# Designing a nanobody against ribosomal protein bS16

Our target was the small ribosomal subunit protein bS16 from Lachnospira eligens.

Target sequence: MAVKIRLKRLGEKKNPFYRIIVADSRSPRNGRFIDEIGTYDPNYDPCKLNIDAEAAKKWLSNGAQPTEVVGKLFKMAGIEK

Starting nanobody, numbered sequentially along the chain: EVQLVESGGGVVQPGGSLRLSCAASGFDIEYTESYWYRQAAGIERELIASIGVLGGIKYVDSVKGRFTISRDNSENTMYLQMNSLRAEDTGLYYCASSLYVIGSSGLEPVFYWGQGTLVTVSS

The two are predicted to dock like this:
Amino acid sequence: MAVKIRLKRLGEKKNPFYRIIVADSRSPRNGRFIDEIGTYDPNYDPCKLNIDAEAAKKWLSNGAQPTEVVGKLFKMAGIEK
Amino acid sequence: EVQLVESGGGVVQPGGSLRLSCAASGFDIEYTESYWYRQAAGIERELIASIGVLGGIKYVDSVKGRFTISRDNSENTMYLQMNSLRAEDTGLYYCASSLYVIGSSGLEPVFYWGQGTLVTVSS
Repeated sequence: MAVKIRLKRLGEKKNPFYRIIVADSRSPRNGRFIDEIGTYDPNYDPCKLNIDAEAAKKWLSNGAQPTEVVGKLFKMAGIEK
Repeated sequence: EVQLVESGGGVVQPGGSLRLSCAASGFDIEYTESYWYRQAAGIERELIASIGVLGGIKYVDSVKGRFTISRDNSENTMYLQMNSLRAEDTGLYYCASSLYVIGSSGLEPVFYWGQGTLVTVSS
């Protein structure tokens, strides 16, 4: 399992902002990543979710493994393998 | 067919409690941003509580400490526990959920509403 799709948390202590990134699961701790396919900003009502659906589906078909929380965002967005 | 159905409204005295339910069908409430709104007569609908897809919970100041939003994913149902009710809490209570669809310009939000359940707080 070499490639994962995970969240990268940014923003202030009480105002999180997330980037949805594709990274090698064995990559260095410096946070280098292969691709960015979206963002999730829960500070709005409704939330602001932005995902490049074509890129997401392509990475999934190539065997990339979403984390549990990314899986929830994909399901909210209607994205499946 | 997507549907949200509220229940649990009624007439209570000030200081009383009610528990509202919002039963979802046609989608999994676990994978949504979900909301409670209320509408008093002559006033626009007001967001009062929300629960996010990742579990984040927010309240407006006027209900904070008195109302509790929760979600039971196995029952596909969201709840609003309302304690210490006041006359100004009287109104129609709506649940809502936000989903997304893939449209021509990428992800597009779709907002689903229930029909509302009436809460009356009177002495």

Nothing here was measured: every structure and every effect on binding was a model's prediction.

## CDR3 and the surface around target L49 and M76

The first trial was L107→R, and in this model it appeared to leave the binder worse at binding the target. In CDR3, the leucine had rested against target L49, I51 and A77. With arginine, the binder could not be placed reliably. Those target side chains are all nonpolar, so they probably made a poor home for a charge.

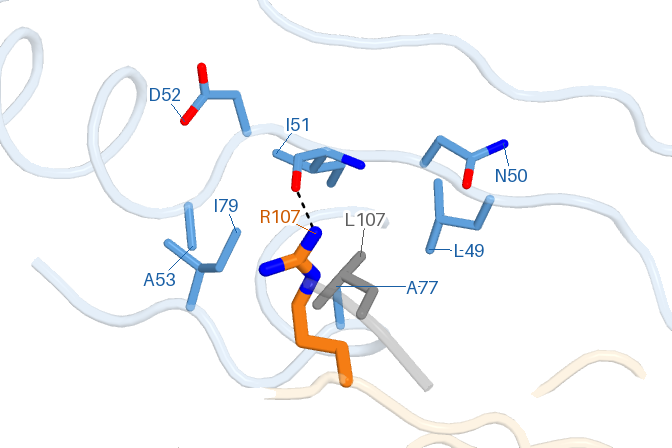
L107→R near target L49, I51 and A77, with the old side chain in gray, the new one in orange and target residues in blue. Throughout, dashed lines are the polar contacts of just the one model drawn; the text counts only contacts that most of the models share.

Carrying L99→T, the binder was predicted to bind better than the parent, our name for the best design at any given point. Leucine had only grazed target M76, whereas threonine hydrogen-bonded to its backbone. Elsewhere, binder L54 reached target K72, and binder Y100 gained a hydrogen bond to the backbone of target L49. The small polar side chain may have helped seat the loop. T99 was carried forward.

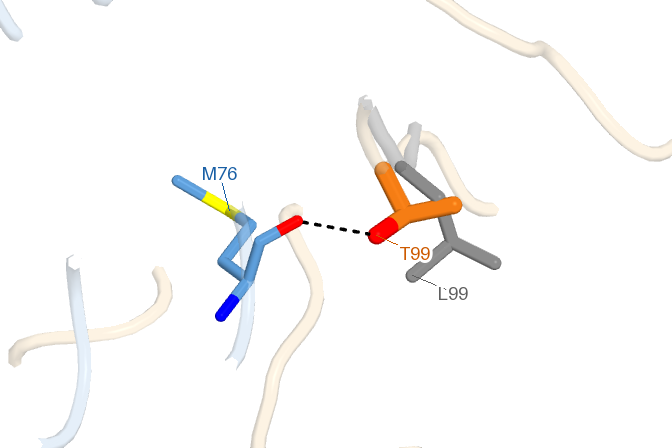
L99→T beside target M76.

In the Y100→V variant, the computed bond with the target was far weaker than in the parent. Tyrosine had lain against target L49 and M76 and hydrogen-bonded to the backbones of C47 and L49, while its own backbone paired with that of M76. Valine gave no trustworthy pose, perhaps because it was too short to replace the ring.

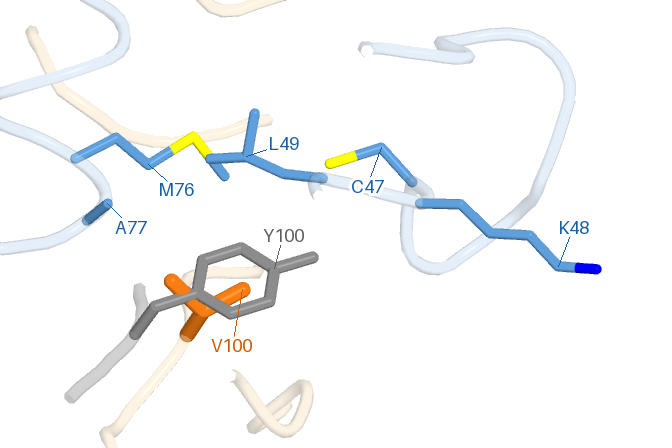
Y100→V with target C47, L49 and M76.

The I102→L form was predicted to grip the target about as tightly as the parent. Both isomers touched target A53, suggesting that this helix contact cared little about where the side chain branched. We kept isoleucine.

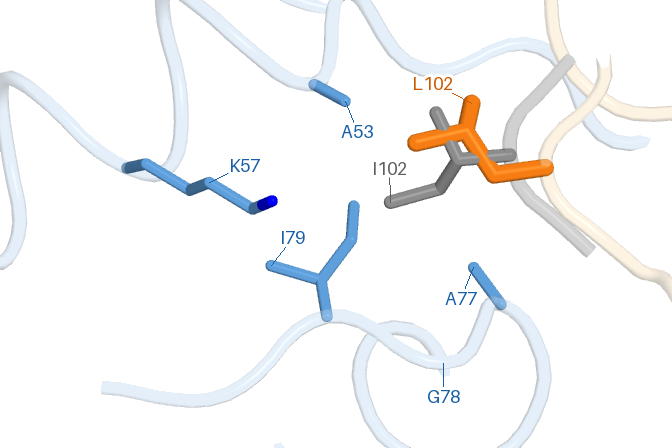
I102→L near target A53, K57 and I79.

With F111→I, the modelled binder came out no better or worse. The ring had leaned on target P46, and isoleucine found no lasting contact. Aromatic rings often pair well with proline, but this pairing apparently contributed little. The parent stayed as it was.

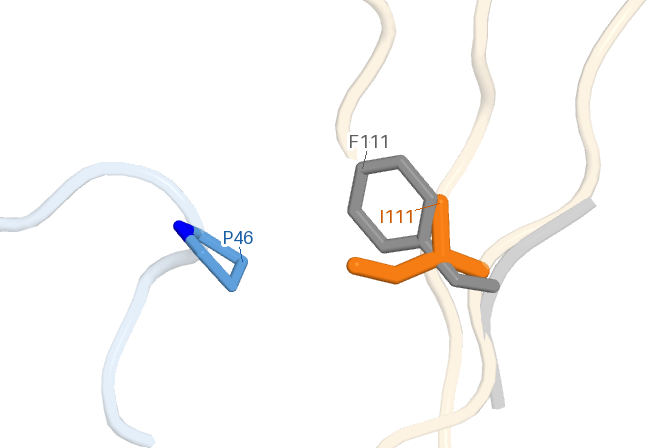
F111→I beside target P46.

Carrying Y100→A, the binder was expected to bind far worse than the parent. No dependable pose emerged. A methyl group could hardly cover target L49 and M76 as tyrosine had, so alanine, like valine, pointed to a need for substantial packing here.

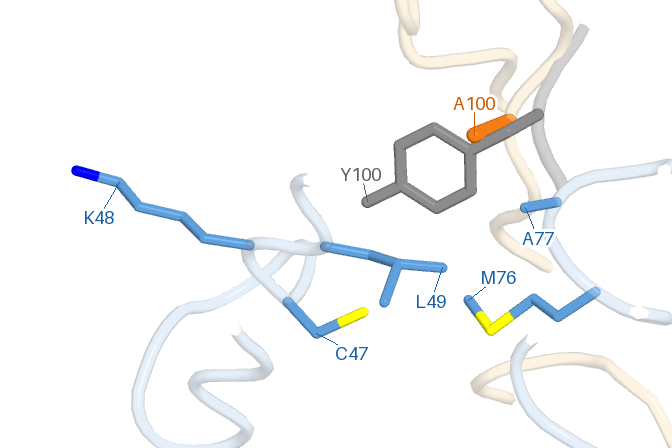
Y100→A with target C47, L49 and M76.

## CDR2 and CDR3 along the target's V69–A77 helix

In the V53→W variant, predicted binding was far weaker than in the parent. This CDR2 valine had nestled against K72 and M76 on the target helix. Tryptophan left the binder's placement uncertain, plausibly because its bulky rings did not fit so close to the helix.

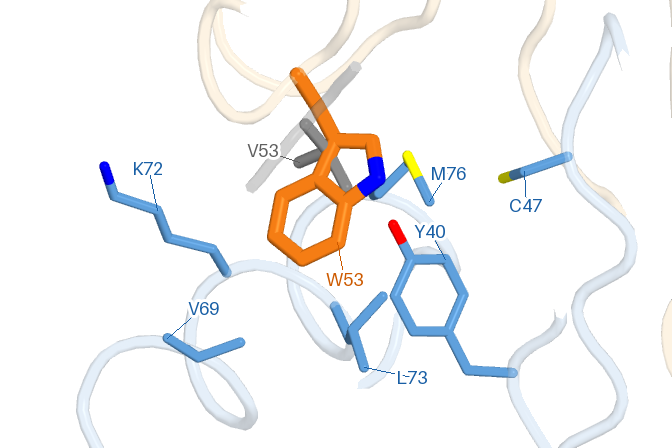
V53→W near target Y40, K72 and M76.

The Y100→F form gripped the target more tightly in the model. Removing the hydroxyl cost the side-chain hydrogen bonds to the backbones of target C47 and L49. Yet the ring now lay against C47 as well as L49 and M76, and the backbone pairing with M76 survived. The ring seemed to be what mattered; a partly buried hydroxyl does not always repay the cost of leaving water. F100 joined T99 in the parent.

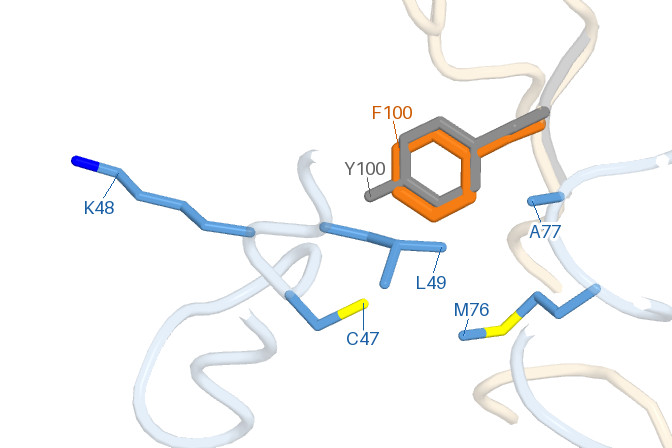
Y100→F with target C47, L49 and M76.

Next came L54→I, which appeared to make the modelled binder worse at binding. In CDR2, leucine had touched target Y40, V69, K72 and L73. Isoleucine traded K72 for target Y18 and kept the rest. Branching nearer the backbone may have suited this patch less well, though the contacts alone did not settle why.

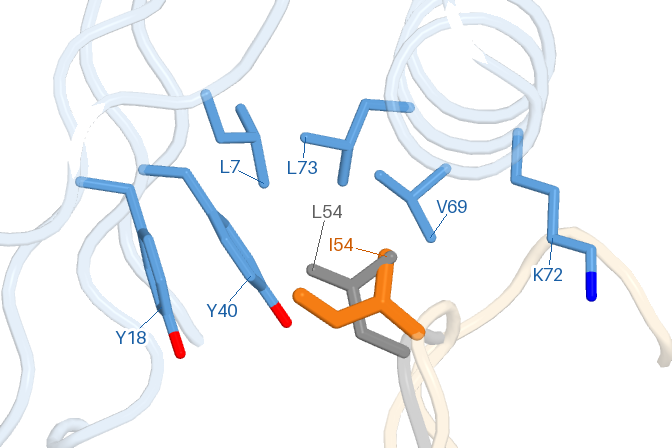
L54→I among target Y18, Y40, V69, K72 and L73.

Carrying F100→L, the binder was predicted to bind far worse than the parent. Leucine still met target L49 and M76, but lost C47 and the backbone pairing with M76. Binder E33 also let go of target Y40, and binder V53 of target K72. New salt bridges, from binder E30 and K58 to target K72 and D45 respectively, did not compensate, nor did binder P109 meeting target P46. Being hydrophobic was apparently not enough: a flat ring may have held the wider interface in register.

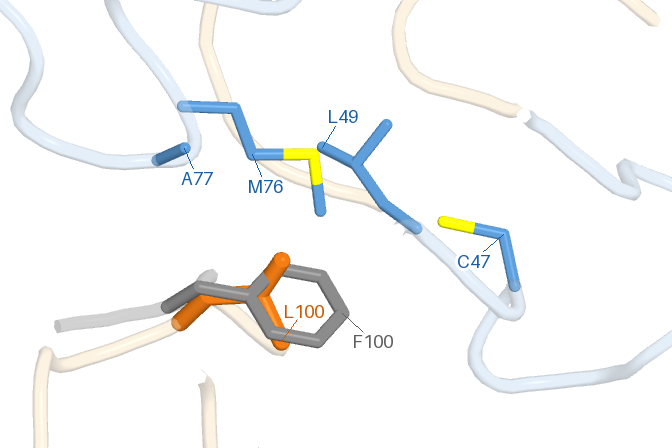
F100→L with target C47, L49 and M76.

## The target's P42–C47 loop and neighbouring helices

In the K58→R variant, the computed bond was about as strong as in the parent. Arginine preserved this CDR2 position's hydrogen bond to the backbone of target P42, and added contact with N43 and a salt bridge to D45. Extra contacts brought no clear benefit, perhaps because water competes well for such polar groups. Lysine stayed.

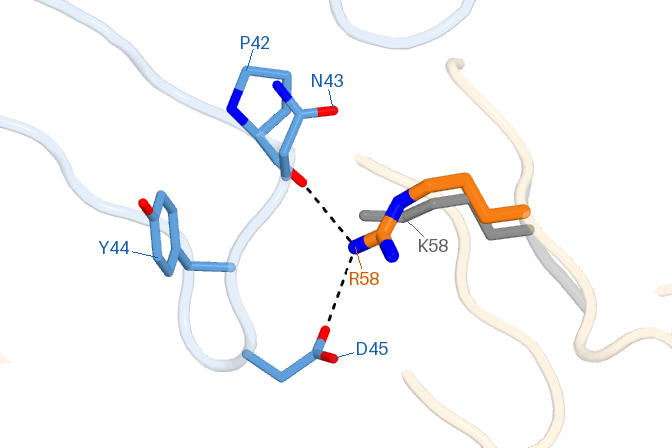
K58→R beside target P42, N43 and D45.

The V53→M form was predicted to hold the target far less tightly. Valine had fitted against target K72 and M76, but methionine yielded no convincing complex. Since even a flexible nonpolar chain fared badly, as tryptophan had, space here was probably limited.

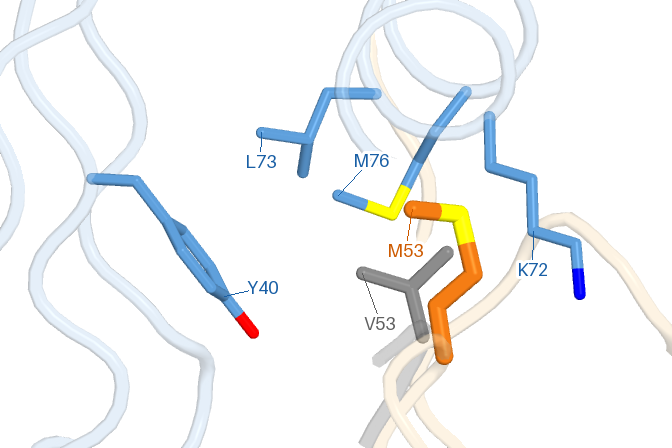
V53→M near target K72, L73 and M76.

In this model, E33→M left the binder worse at binding. The CDR1 glutamate had hydrogen-bonded to target Y40 and lain against Y40, C47 and M76. Methionine instead settled on target D45, P46 and C47. Binder K58 gained a salt bridge to target D45, while binder V53 lost target K72. The position seemed to prefer a side chain that could readily accept a hydrogen bond.

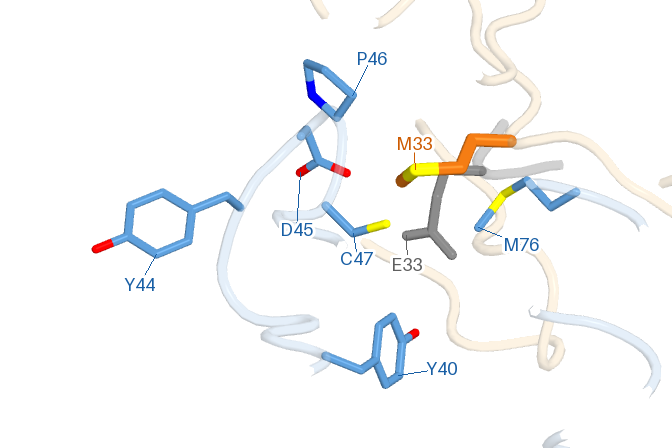
E33→M among target Y40, D45, P46, C47 and M76.

Carrying V53→S, the binder was expected to bind far worse than the parent. Its pose could not be established. Crowding was an unlikely cause this time; small, polar serine probably could not replace valine's nonpolar contact with target M76 and the stalk of K72. Both size and chemistry appeared to count.

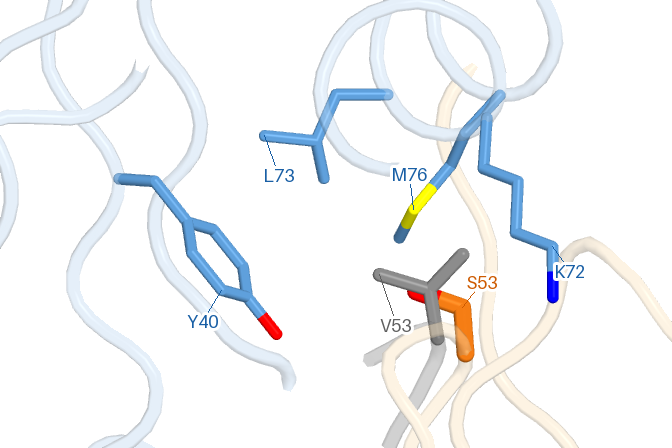
V53→S near target K72, L73 and M76.

In the F100→W variant, the predicted bond was weaker than in the parent. Tryptophan retained the contacts with target C47, L49 and M76, including the backbone pairing, and binder Y35 gained a hydrogen bond to the backbone of target C47. The contacts therefore did not explain the loss. Still, it was milder than with the nonaromatic replacements, consistent with a site that favored a ring of phenylalanine's size.

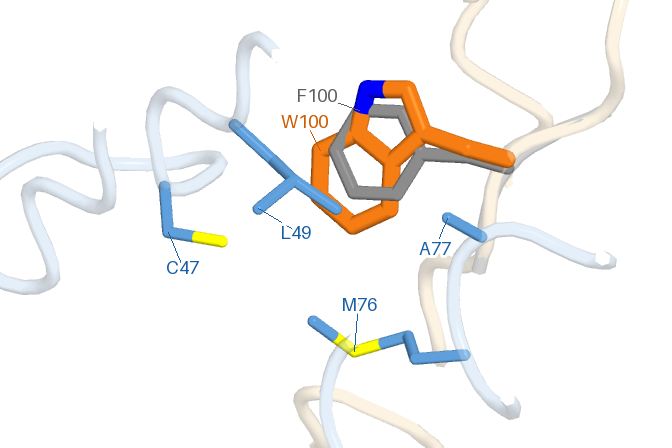
F100→W with target C47, L49 and M76.

The I102→F form gripped about as tightly as the parent in the model. Phenylalanine kept target A53 and reached I79, while binder P109 met target P46. As with leucine, the position seemed to tolerate another hydrophobic shape without rewarding it, and isoleucine remained.

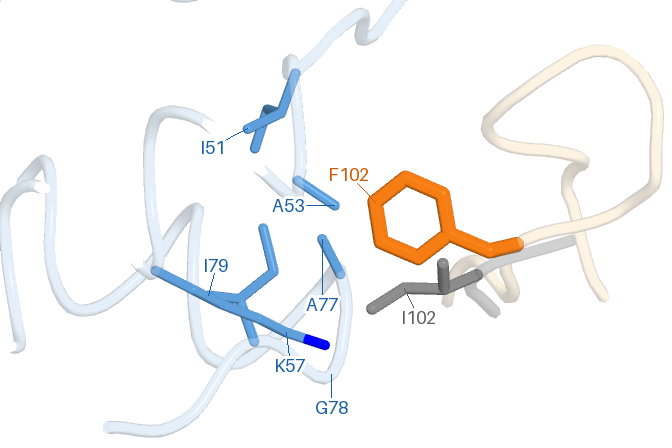
I102→F near target A53 and I79.

## CDR1 and CDR3 around target C47

The mutation E33→D appeared, in this model, to make the binder better at binding. Shorter by one methylene, aspartate gave up target Y40, stayed against M76, and hydrogen-bonded to the backbone of C47 instead of simply resting on that residue. Binder K58 also formed a salt bridge with target D45. That bridge had appeared in poorer variants too, so the short acid's fit to the backbone was the likelier explanation. D33 was carried forward with T99 and F100.

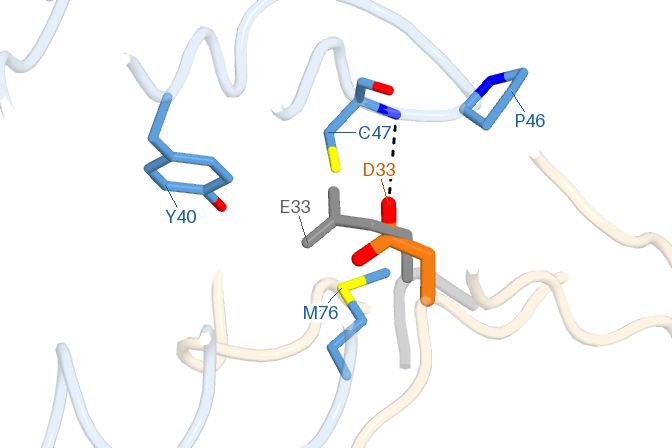
E33→D among target Y40, C47 and M76.

Carrying S98→K, the binder was predicted to bind worse than the parent. This CDR3 serine had only brushed target P46 and M76. Lysine lay along target P46 and C47 and hydrogen-bonded to the C47 backbone, but its neighbours rearranged. Binder D33 switched its hydrogen bond from target C47 to Y40. Binder Y35 left target D45 for contact with P46 and a hydrogen bond to the C47 backbone, and binder K58 lost its salt bridge. Lysine may have displaced a better arrangement than it created.

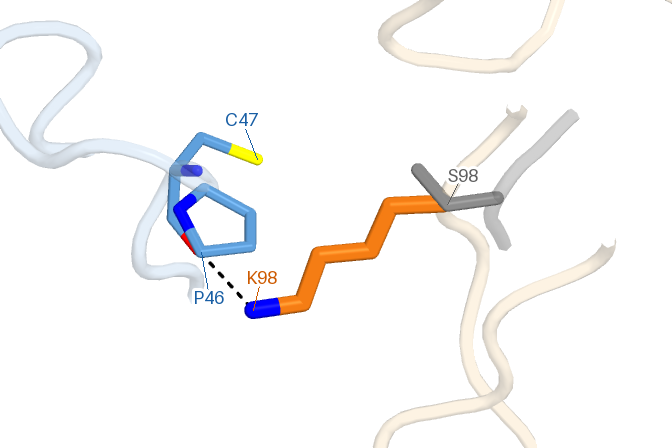
S98→K beside target P46 and C47.

In the D33→W variant, computed binding was far weaker than in the parent. Aspartate had bonded to the backbone of target C47 and touched M76; tryptophan produced no reliable pose. It removed the charge and added considerable bulk, and either could have been responsible.

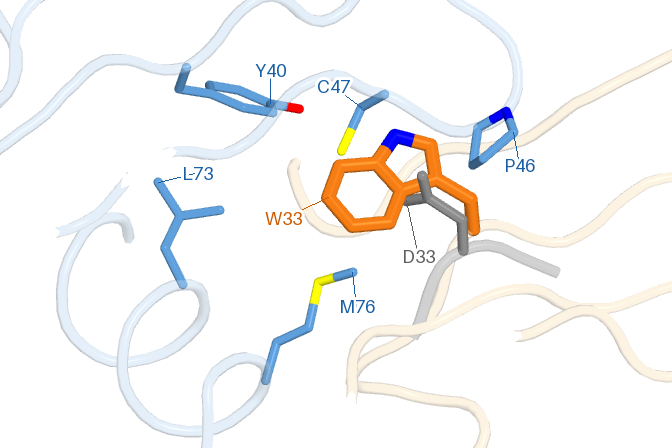
D33→W among target Y40, C47 and M76.

## The interface as a whole

The best design combined E33→D + L99→T + Y100→F. It was predicted to bind far better than the starting nanobody, although confidence in its modelled interface was only moderate.

Final sequence: EVQLVESGGGVVQPGGSLRLSCAASGFDIEYTDSYWYRQAAGIERELIASIGVLGGIKYVDSVKGRFTISRDNSENTMYLQMNSLRAEDTGLYYCASSTFVIGSSGLEPVFYWGQGTLVTVSS

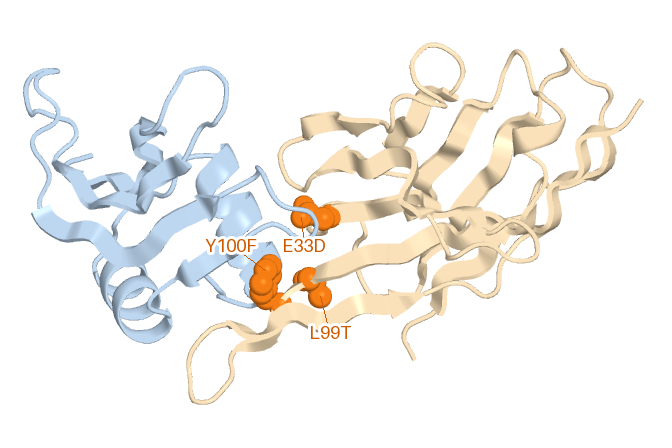
The whole final complex, with the target in pale blue, the binder in pale orange and the side chains changed from the start as orange spheres.

So what did this target want from a binder? The predictions favored close packing around target M76 and L49, supported by hydrogen bonds to the target's backbone. At binder position 100, that meant an aromatic ring, with phenylalanine the best of those tried. Beside it, threonine at 99 reached the backbone of target M76, while a short acid at 33 reached that of target C47. Against the helix, the predictions favored compact, nonpolar valine at binder position 53 and leucine over isoleucine at 54. Leucine at 107 suited the hydrophobic patch of target L49, I51 and A77.

The changes to avoid, by these predictions, were removing the binder's ring at 100, making 53 larger or polar, putting a hydrophobic side chain at 33, and adding a long, positively charged one at 98 or 107. Binder positions 58, 102 and 111 tolerated the mutations tried without gaining from them. Throughout, predicted binding seemed to depend more on how well the central side chains fitted than on adding contacts.